Recognition of Gibberellin-regulated protein 7 by a designed minibinder

The surface considered here, on Gibberellin-regulated protein 7 of Arabidopsis thaliana, is part helix and part loop, and includes the C-terminal stretch of a chain rich in cysteine and lysine. Its partner is a helical minibinder of 93 residues. All structures and outcomes described here are computed predictions, and binding has not been measured.

Target sequence: TISDAFGSGAVAPAPQSKDGPALEKWCGQKCEGRCKEAGMKDRCLKYCGICCKDCQCVPSGTYGNKHECACYRDKLSSKGTPKCP

Starting binder sequence: MTRLEELKTSKKVLKKLLKKLKKGKVPLKVWEMAENQLDSKQMHELWDFTTENFVDPDDEGDSIGVSEEDKQKLYIKIFKARIKQLEEEIAAQ

Co-folded model of the target and the binder:
Amino acid sequence: TISDAFGSGAVAPAPQSKDGPALEKWCGQKCEGRCKEAGMKDRCLKYCGICCKDCQCVPSGTYGNKHECACYRDKLSSKGTPKCP
Amino acid sequence: MTRLEELKTSKKVLKKLLKKLKKGKVPLKVWEMAENQLDSKQMHELWDFTTENFVDPDDEGDSIGVSEEDKQKLYIKIFKARIKQLEEEIAAQ
């Protein structure tokens, strides 16, 4: 059994944290919204998901606002263009 | 600034960029400038184009790189479409 080092029985009501399965679910939801306007939706979802899992962040809106997520903003393809939608 | 003034300013910026693109000059920050002037569908079209033509080991059907001429044509096409959208919205004021 896992012992609680502080002895408290209260657990913060935080939503699924950004680790493991919770992160994958959260990223899926964020990326579905991000890729709403995409022409190639499957490809958008693929790269948004990769970037989201790495950065634990997706900028708001269907495009732009990348200042909200520096990690997401700064990922580049091998050709030096933005990797993340 | 009024909505009409915003639309006219955006049109001026795009026409200036379009003129440079037709001369074969592409500003170093074309992507940043495009994000400020294009709608989300147009930005996704640019992103789709760049990812479709890059080699990526995670992609089935990796593609060959895109020529500078093809990039220029795509930017010109998209900027012209946006200018037309703005002209229609201005006329609807």

Each variant is made from the best design so far, the parent, and compared with it. Replacements are always in the binder. The first parent is the starting design, which has no reliably predicted position on the target.

The replacement F54W, in helix 3, is predicted to be neutral. The binder is no more clearly placed with the larger aromatic ring than with the smaller, and the parent is kept.

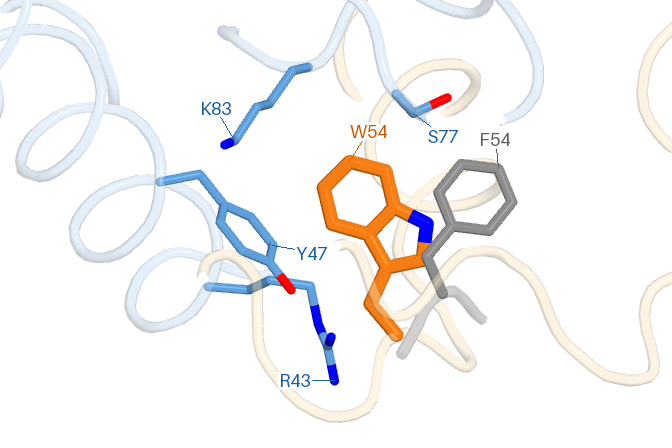
F54W near target Arg43, Tyr47, Ser77 and Lys83, with the old binder laid onto the new pose; close-ups show the old side chain gray, the new one orange and target residues blue. The close-ups each come from a single predicted structure, whose polar contacts are dashed; only those that persist from model to model count as bonds in the text.

D48W, also in helix 3, is predicted to be deleterious. Neither design docks convincingly, so no contact explains the cost of trading a carboxylate for an indole. Asp48 stays in the binder.

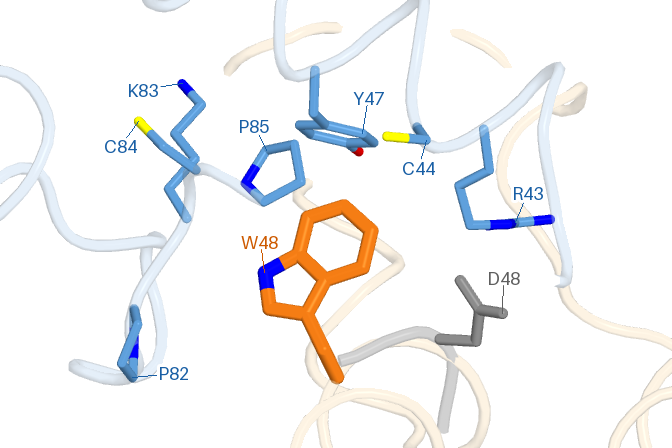
D48W with target Arg43, Cys44, Tyr47 and Pro82 to Pro85.

Together, S40R in helix 3 and D59T in the following loop are predicted to be beneficial. A defined complex now appears, in which binder Arg40 lies against target Glu37 and Tyr63, while binder Thr59 grazes target Ser78 and Lys83. This comparison alone cannot divide the credit, and both replacements pass into the new parent.

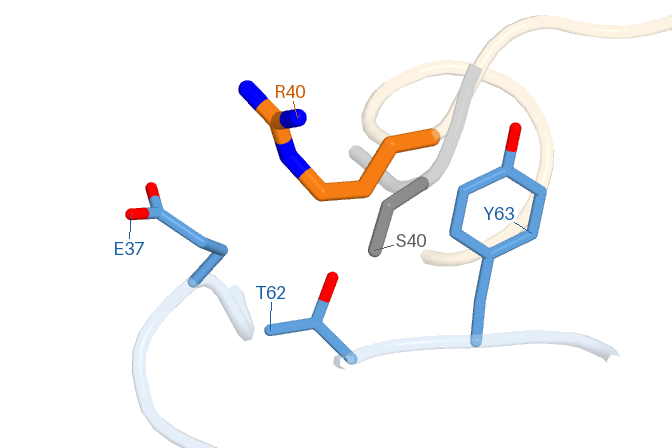
S40R with target Glu37, Thr62 and Tyr63.

The pair D48I and D58Q is predicted to be neutral. Binder position 48 exchanges its contact with target Met40 for one with Ala38, and in the loop, position 58 trades a salt bridge to target Lys46 for a hydrogen bond. Elsewhere binder Arg40 gains a hydrogen bond to target Asn65, while binder Glu35 loses its salt bridge to target Lys66. Gains and losses appear to cancel, and the parent stands.

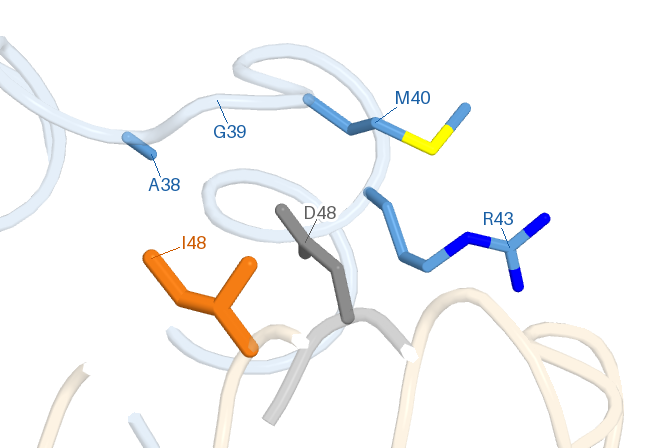
D48I with target Ala38, Gly39, Met40 and Arg43.

Restoring the loop aspartate with T59D is predicted to be strongly deleterious. The threonine only brushes target Ser78 and Lys83, yet without it the defined complex disappears. Binder Arg40 is therefore not enough by itself, and Thr59, which is retained, matters more than its light contacts suggest.

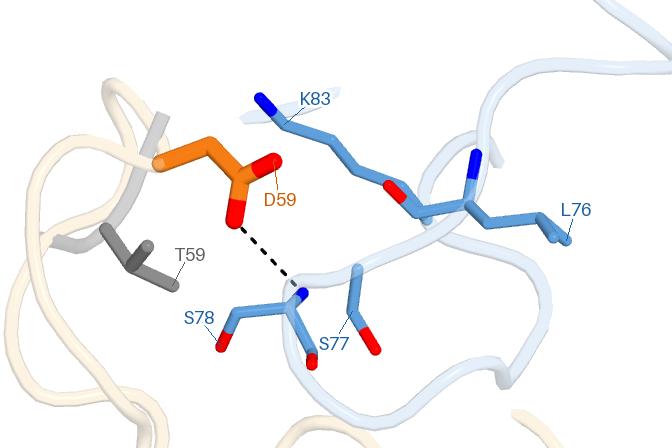
T59D with target Leu76, Ser77, Ser78 and Lys83.

For W47M in helix 3 combined with P57I in the loop, the predicted effect is neutral. Binder Trp47 rests against target Arg43, Cys44, Tyr47 and Pro85 and hydrogen bonds to the backbone of Pro82, whereas methionine lies against target Tyr63 instead. Binder Ile57 meets target Arg43 and makes backbone hydrogen bonds to Lys46 and Tyr47, which the proline scarcely reaches. These loop contacts may offset the loss of the indole. Neither replacement is adopted.

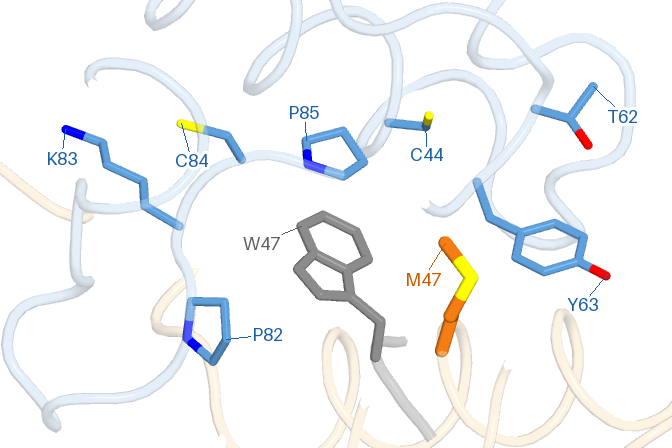
W47M with target Cys44, Thr62, Tyr63 and Pro82 to Pro85.

R40V is predicted to be strongly deleterious and is discarded. The arginine's contacts with target Glu37 and Tyr63 give way to an uncertain placement of the whole binder. Valine branches at its beta carbon, which may suit this helical position poorly.

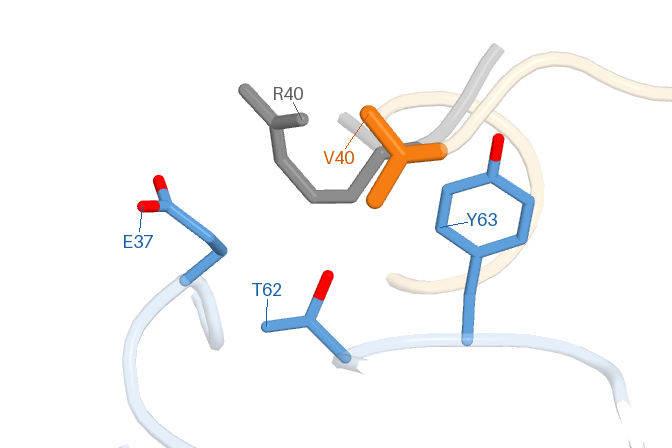
R40V with target Glu37, Thr62 and Tyr63.

A strongly deleterious effect is predicted for W47Q. The binder no longer docks reliably once the indole is removed from between the target's Arg43 to Tyr47 helix and its C-terminus. Since methionine is tolerated here, at least alongside P57I, glutamine may be too polar for the position. The parent keeps Trp47.

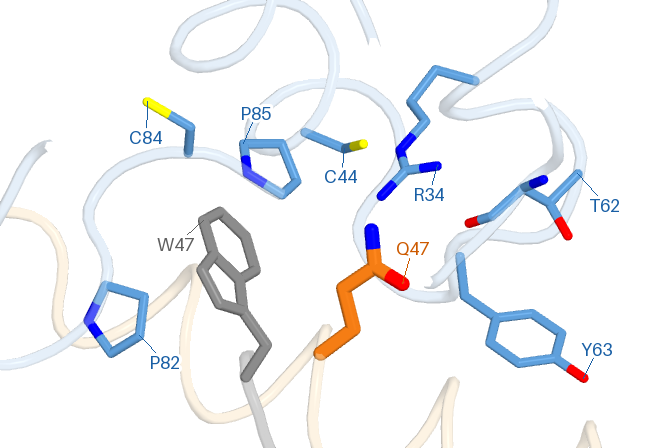
W47Q with target Arg34, Cys44, Tyr63, Pro82 and Pro85.

P57M in the loop and Y75L in helix 4 are jointly predicted to be deleterious. In the parent, Pro57 only skims target Lys46 and Tyr47, while binder Tyr75 hydrogen bonds to the backbone of target Gly80 and lies against Thr81 and Pro82. The variant has no dependable pose and is dropped. Leucine's lack of a hydroxyl is a plausible cause, but the two replacements cannot be separated.

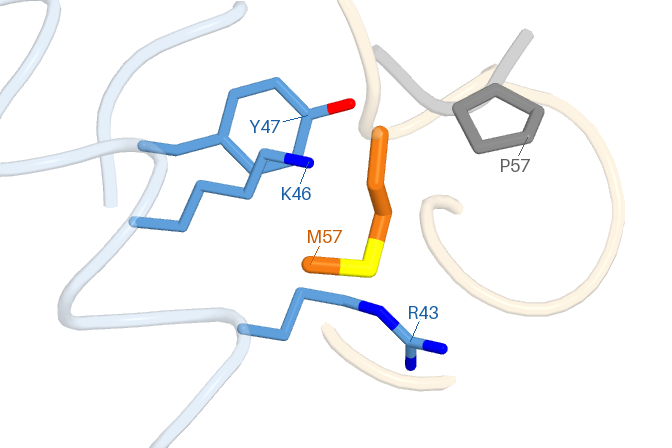
P57M with target Arg43, Lys46 and Tyr47.

H44M, in helix 3, is predicted to be strongly beneficial. The histidine hydrogen bonds to the backbone of target Glu37 and Thr62, whereas methionine settles against target Tyr63. The gain comes despite the loss of the salt bridge from binder Glu35 to target Lys66 and of some packing against target Lys79 and Thr81. A flexible nonpolar chain beside an aromatic ring seems worth more here than polar bonds that must compete with water. This variant becomes the parent.

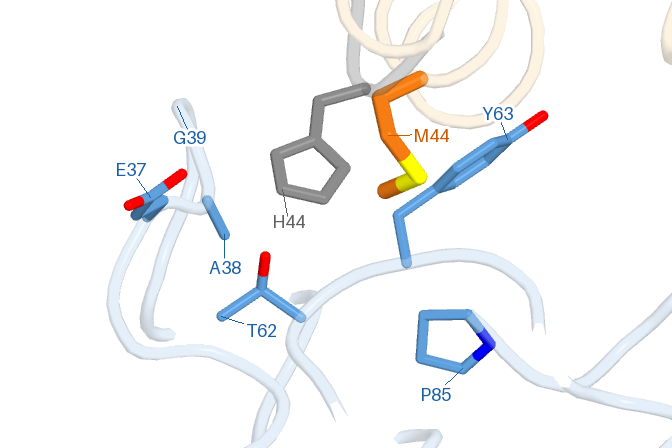
H44M with target Glu37, Thr62, Tyr63 and Pro85.

With F54L, the prediction is deleterious. Leucine sits against target Lys79 and Thr81, where phenylalanine hardly reaches Lys79, and binder Glu35 and Arg40 gain hydrogen bonds. However, binder Val55 loses its contact with target Ser77. The contacts give no clear reason for the decline, and the binder keeps Phe54.

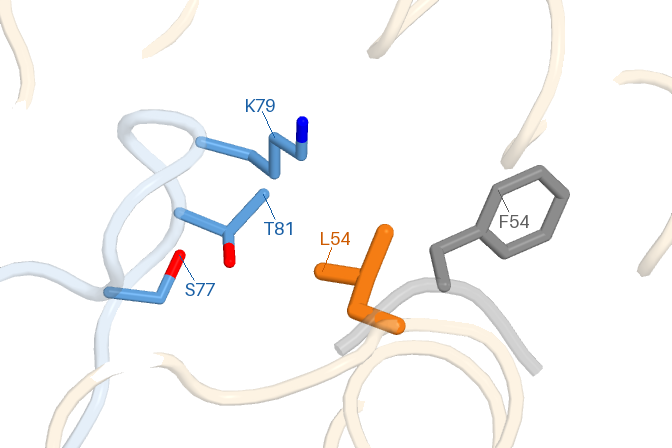
F54L with target Ser77, Lys79 and Thr81.

Lengthening a loop side chain with D62E is predicted to be beneficial. Both residues lightly touch target Leu76, Ser77 and Ser78, and glutamate also just reaches Lys75. Its extra methylene may bring the negative charge nearer that lysine, although no salt bridge is seen. Glu62 is carried into the parent.

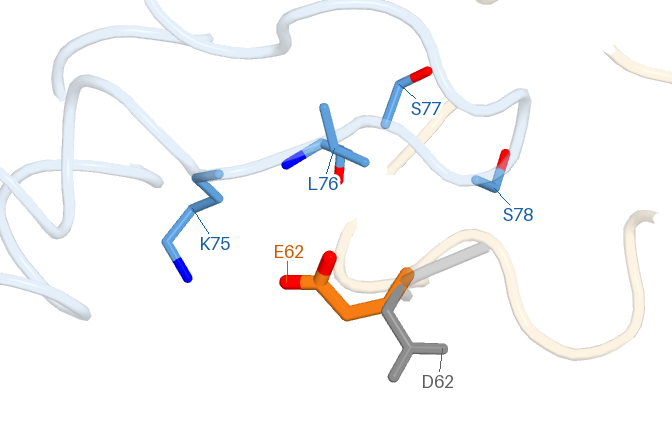
D62E with target Lys75, Leu76, Ser77 and Ser78.

R40K with D56I is predicted to be strongly deleterious. In the parent, Arg40 contacts target Tyr63, and binder loop residue Asp56 forms a salt bridge with target Arg43 and a hydrogen bond with Tyr47. The variant cannot be placed with confidence and is set aside. Removing the carboxylate is the more drastic change chemically, but its effect is not isolated.

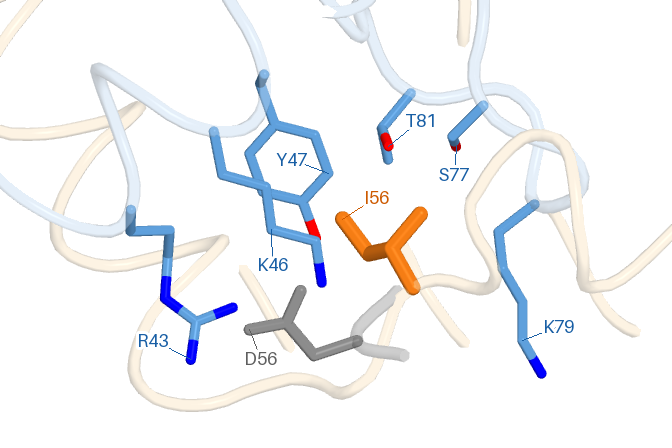
D56I with target Arg43, Lys46, Tyr47 and Ser77.

T59D, made in the current parent, is again predicted to be strongly deleterious. Binder Thr59 now forms a backbone hydrogen bond to target Lys83, and with aspartate the docking becomes uncertain. Aspartate has the same backbone atoms, so the cause may be indirect, such as another negative charge reshaping an already acidic loop. Threonine remains.

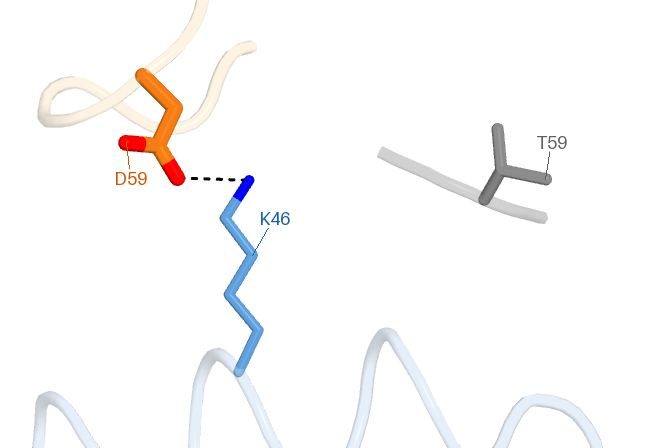
T59D with target Lys46, the old binder laid onto the new pose.

S10E in helix 1, together with R40S, is predicted to be neutral. Binder position 10 makes no lasting contact with the target in either form, and serine at 40 still meets target Tyr63. Binder Trp31 and Glu35 gain hydrogen bonds to that tyrosine, while binder Asp48 parts from target Met40. The arginine's length and charge thus appear dispensable in this setting, though the parent is unchanged.

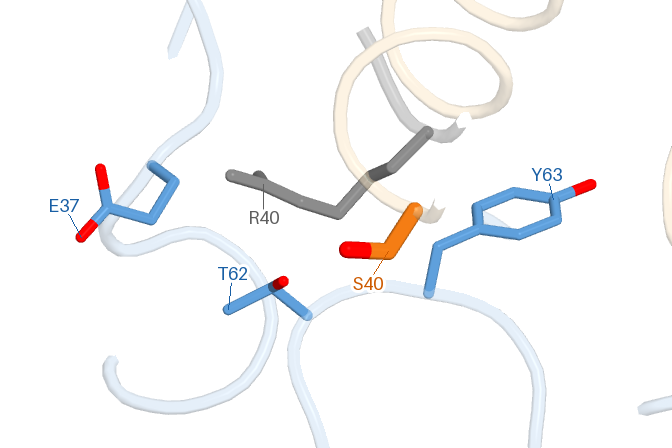
R40S with target Glu37, Thr62 and Tyr63.

For R40I with D58M, the predicted effect is strongly deleterious. Isoleucine contacts target Tyr63 and Gly64, but binder Met43 loses Tyr63, and binder Trp47 shifts from target Cys44 toward Cys84. Methionine at 58 gives up the aspartate's hydrogen bond to target Ser78 and finds no steady partner. Either replacement could be responsible, although the result fits the idea that beta branching is unwelcome at 40. Neither is kept.

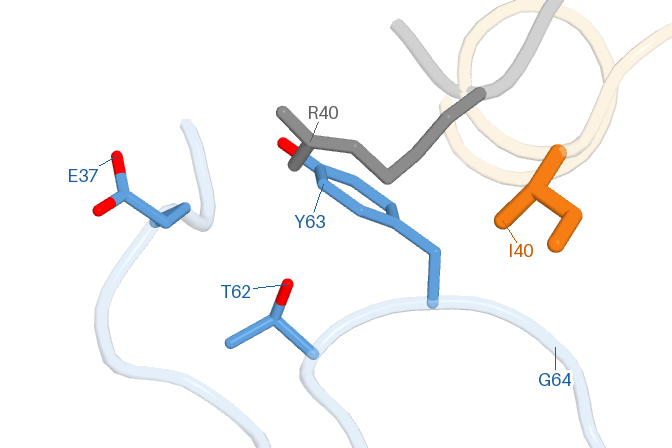
R40I with target Glu37, Thr62, Tyr63 and Gly64.

V55D, at the end of helix 3, is predicted to be strongly deleterious. Valine rests against target Ser77, whereas aspartate leaves the binder without a settled position. A charge probably costs too much to remove from water at this packed site, and the valine is retained.

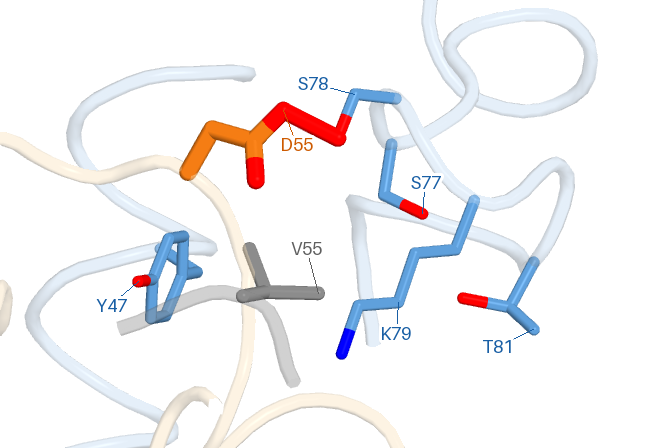
V55D with target Tyr47, Ser77, Ser78, Lys79 and Thr81.

The best design overall carries S40R, H44M, D59T and D62E. It is predicted to be far better than the start, with a confidently modelled interface.

Final binder sequence: MTRLEELKTSKKVLKKLLKKLKKGKVPLKVWEMAENQLDRKQMMELWDFTTENFVDPDTEGESIGVSEEDKQKLYIKIFKARIKQLEEEIAAQ

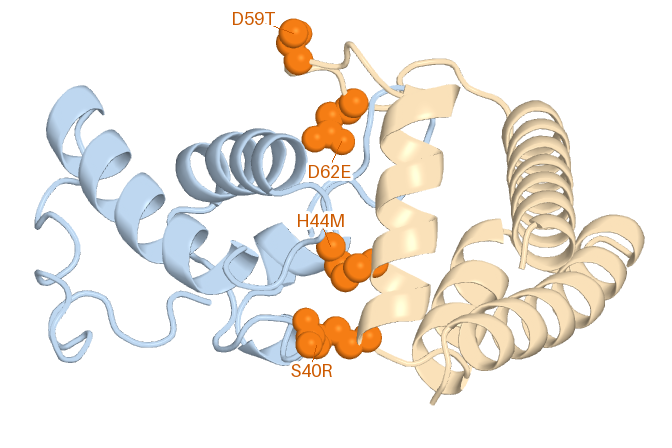
The final complex, with the target pale blue, the binder pale orange and the side chains changed by S40R, H44M, D59T and D62E as orange spheres.

The predictions favor a binder whose helix 3 offers this target nonpolar side chains: tryptophan at 47, between the target's Arg43 to Tyr47 helix and its C-terminus, methionine at 44 against target Tyr63, and valine at 55 against target Ser77. Beside them, binder Asp48, Glu52 and Asp56 pair with target Arg43, while binder Leu28, Trp31, Leu74 and Tyr75 cover the target loop from Leu76 to Pro82. In the binder's own loop, threonine at 59 and glutamate at 62 are each preferred to aspartate. Position 54 does better with phenylalanine than leucine, and position 40 appears to accept arginine or serine. The predictions argue most clearly against aspartate at 55 or 59, glutamine at 47 and valine at 40. They also suggest caution in replacing binder Asp56 or Tyr75, or in placing isoleucine at 40, although that evidence comes only from paired replacements.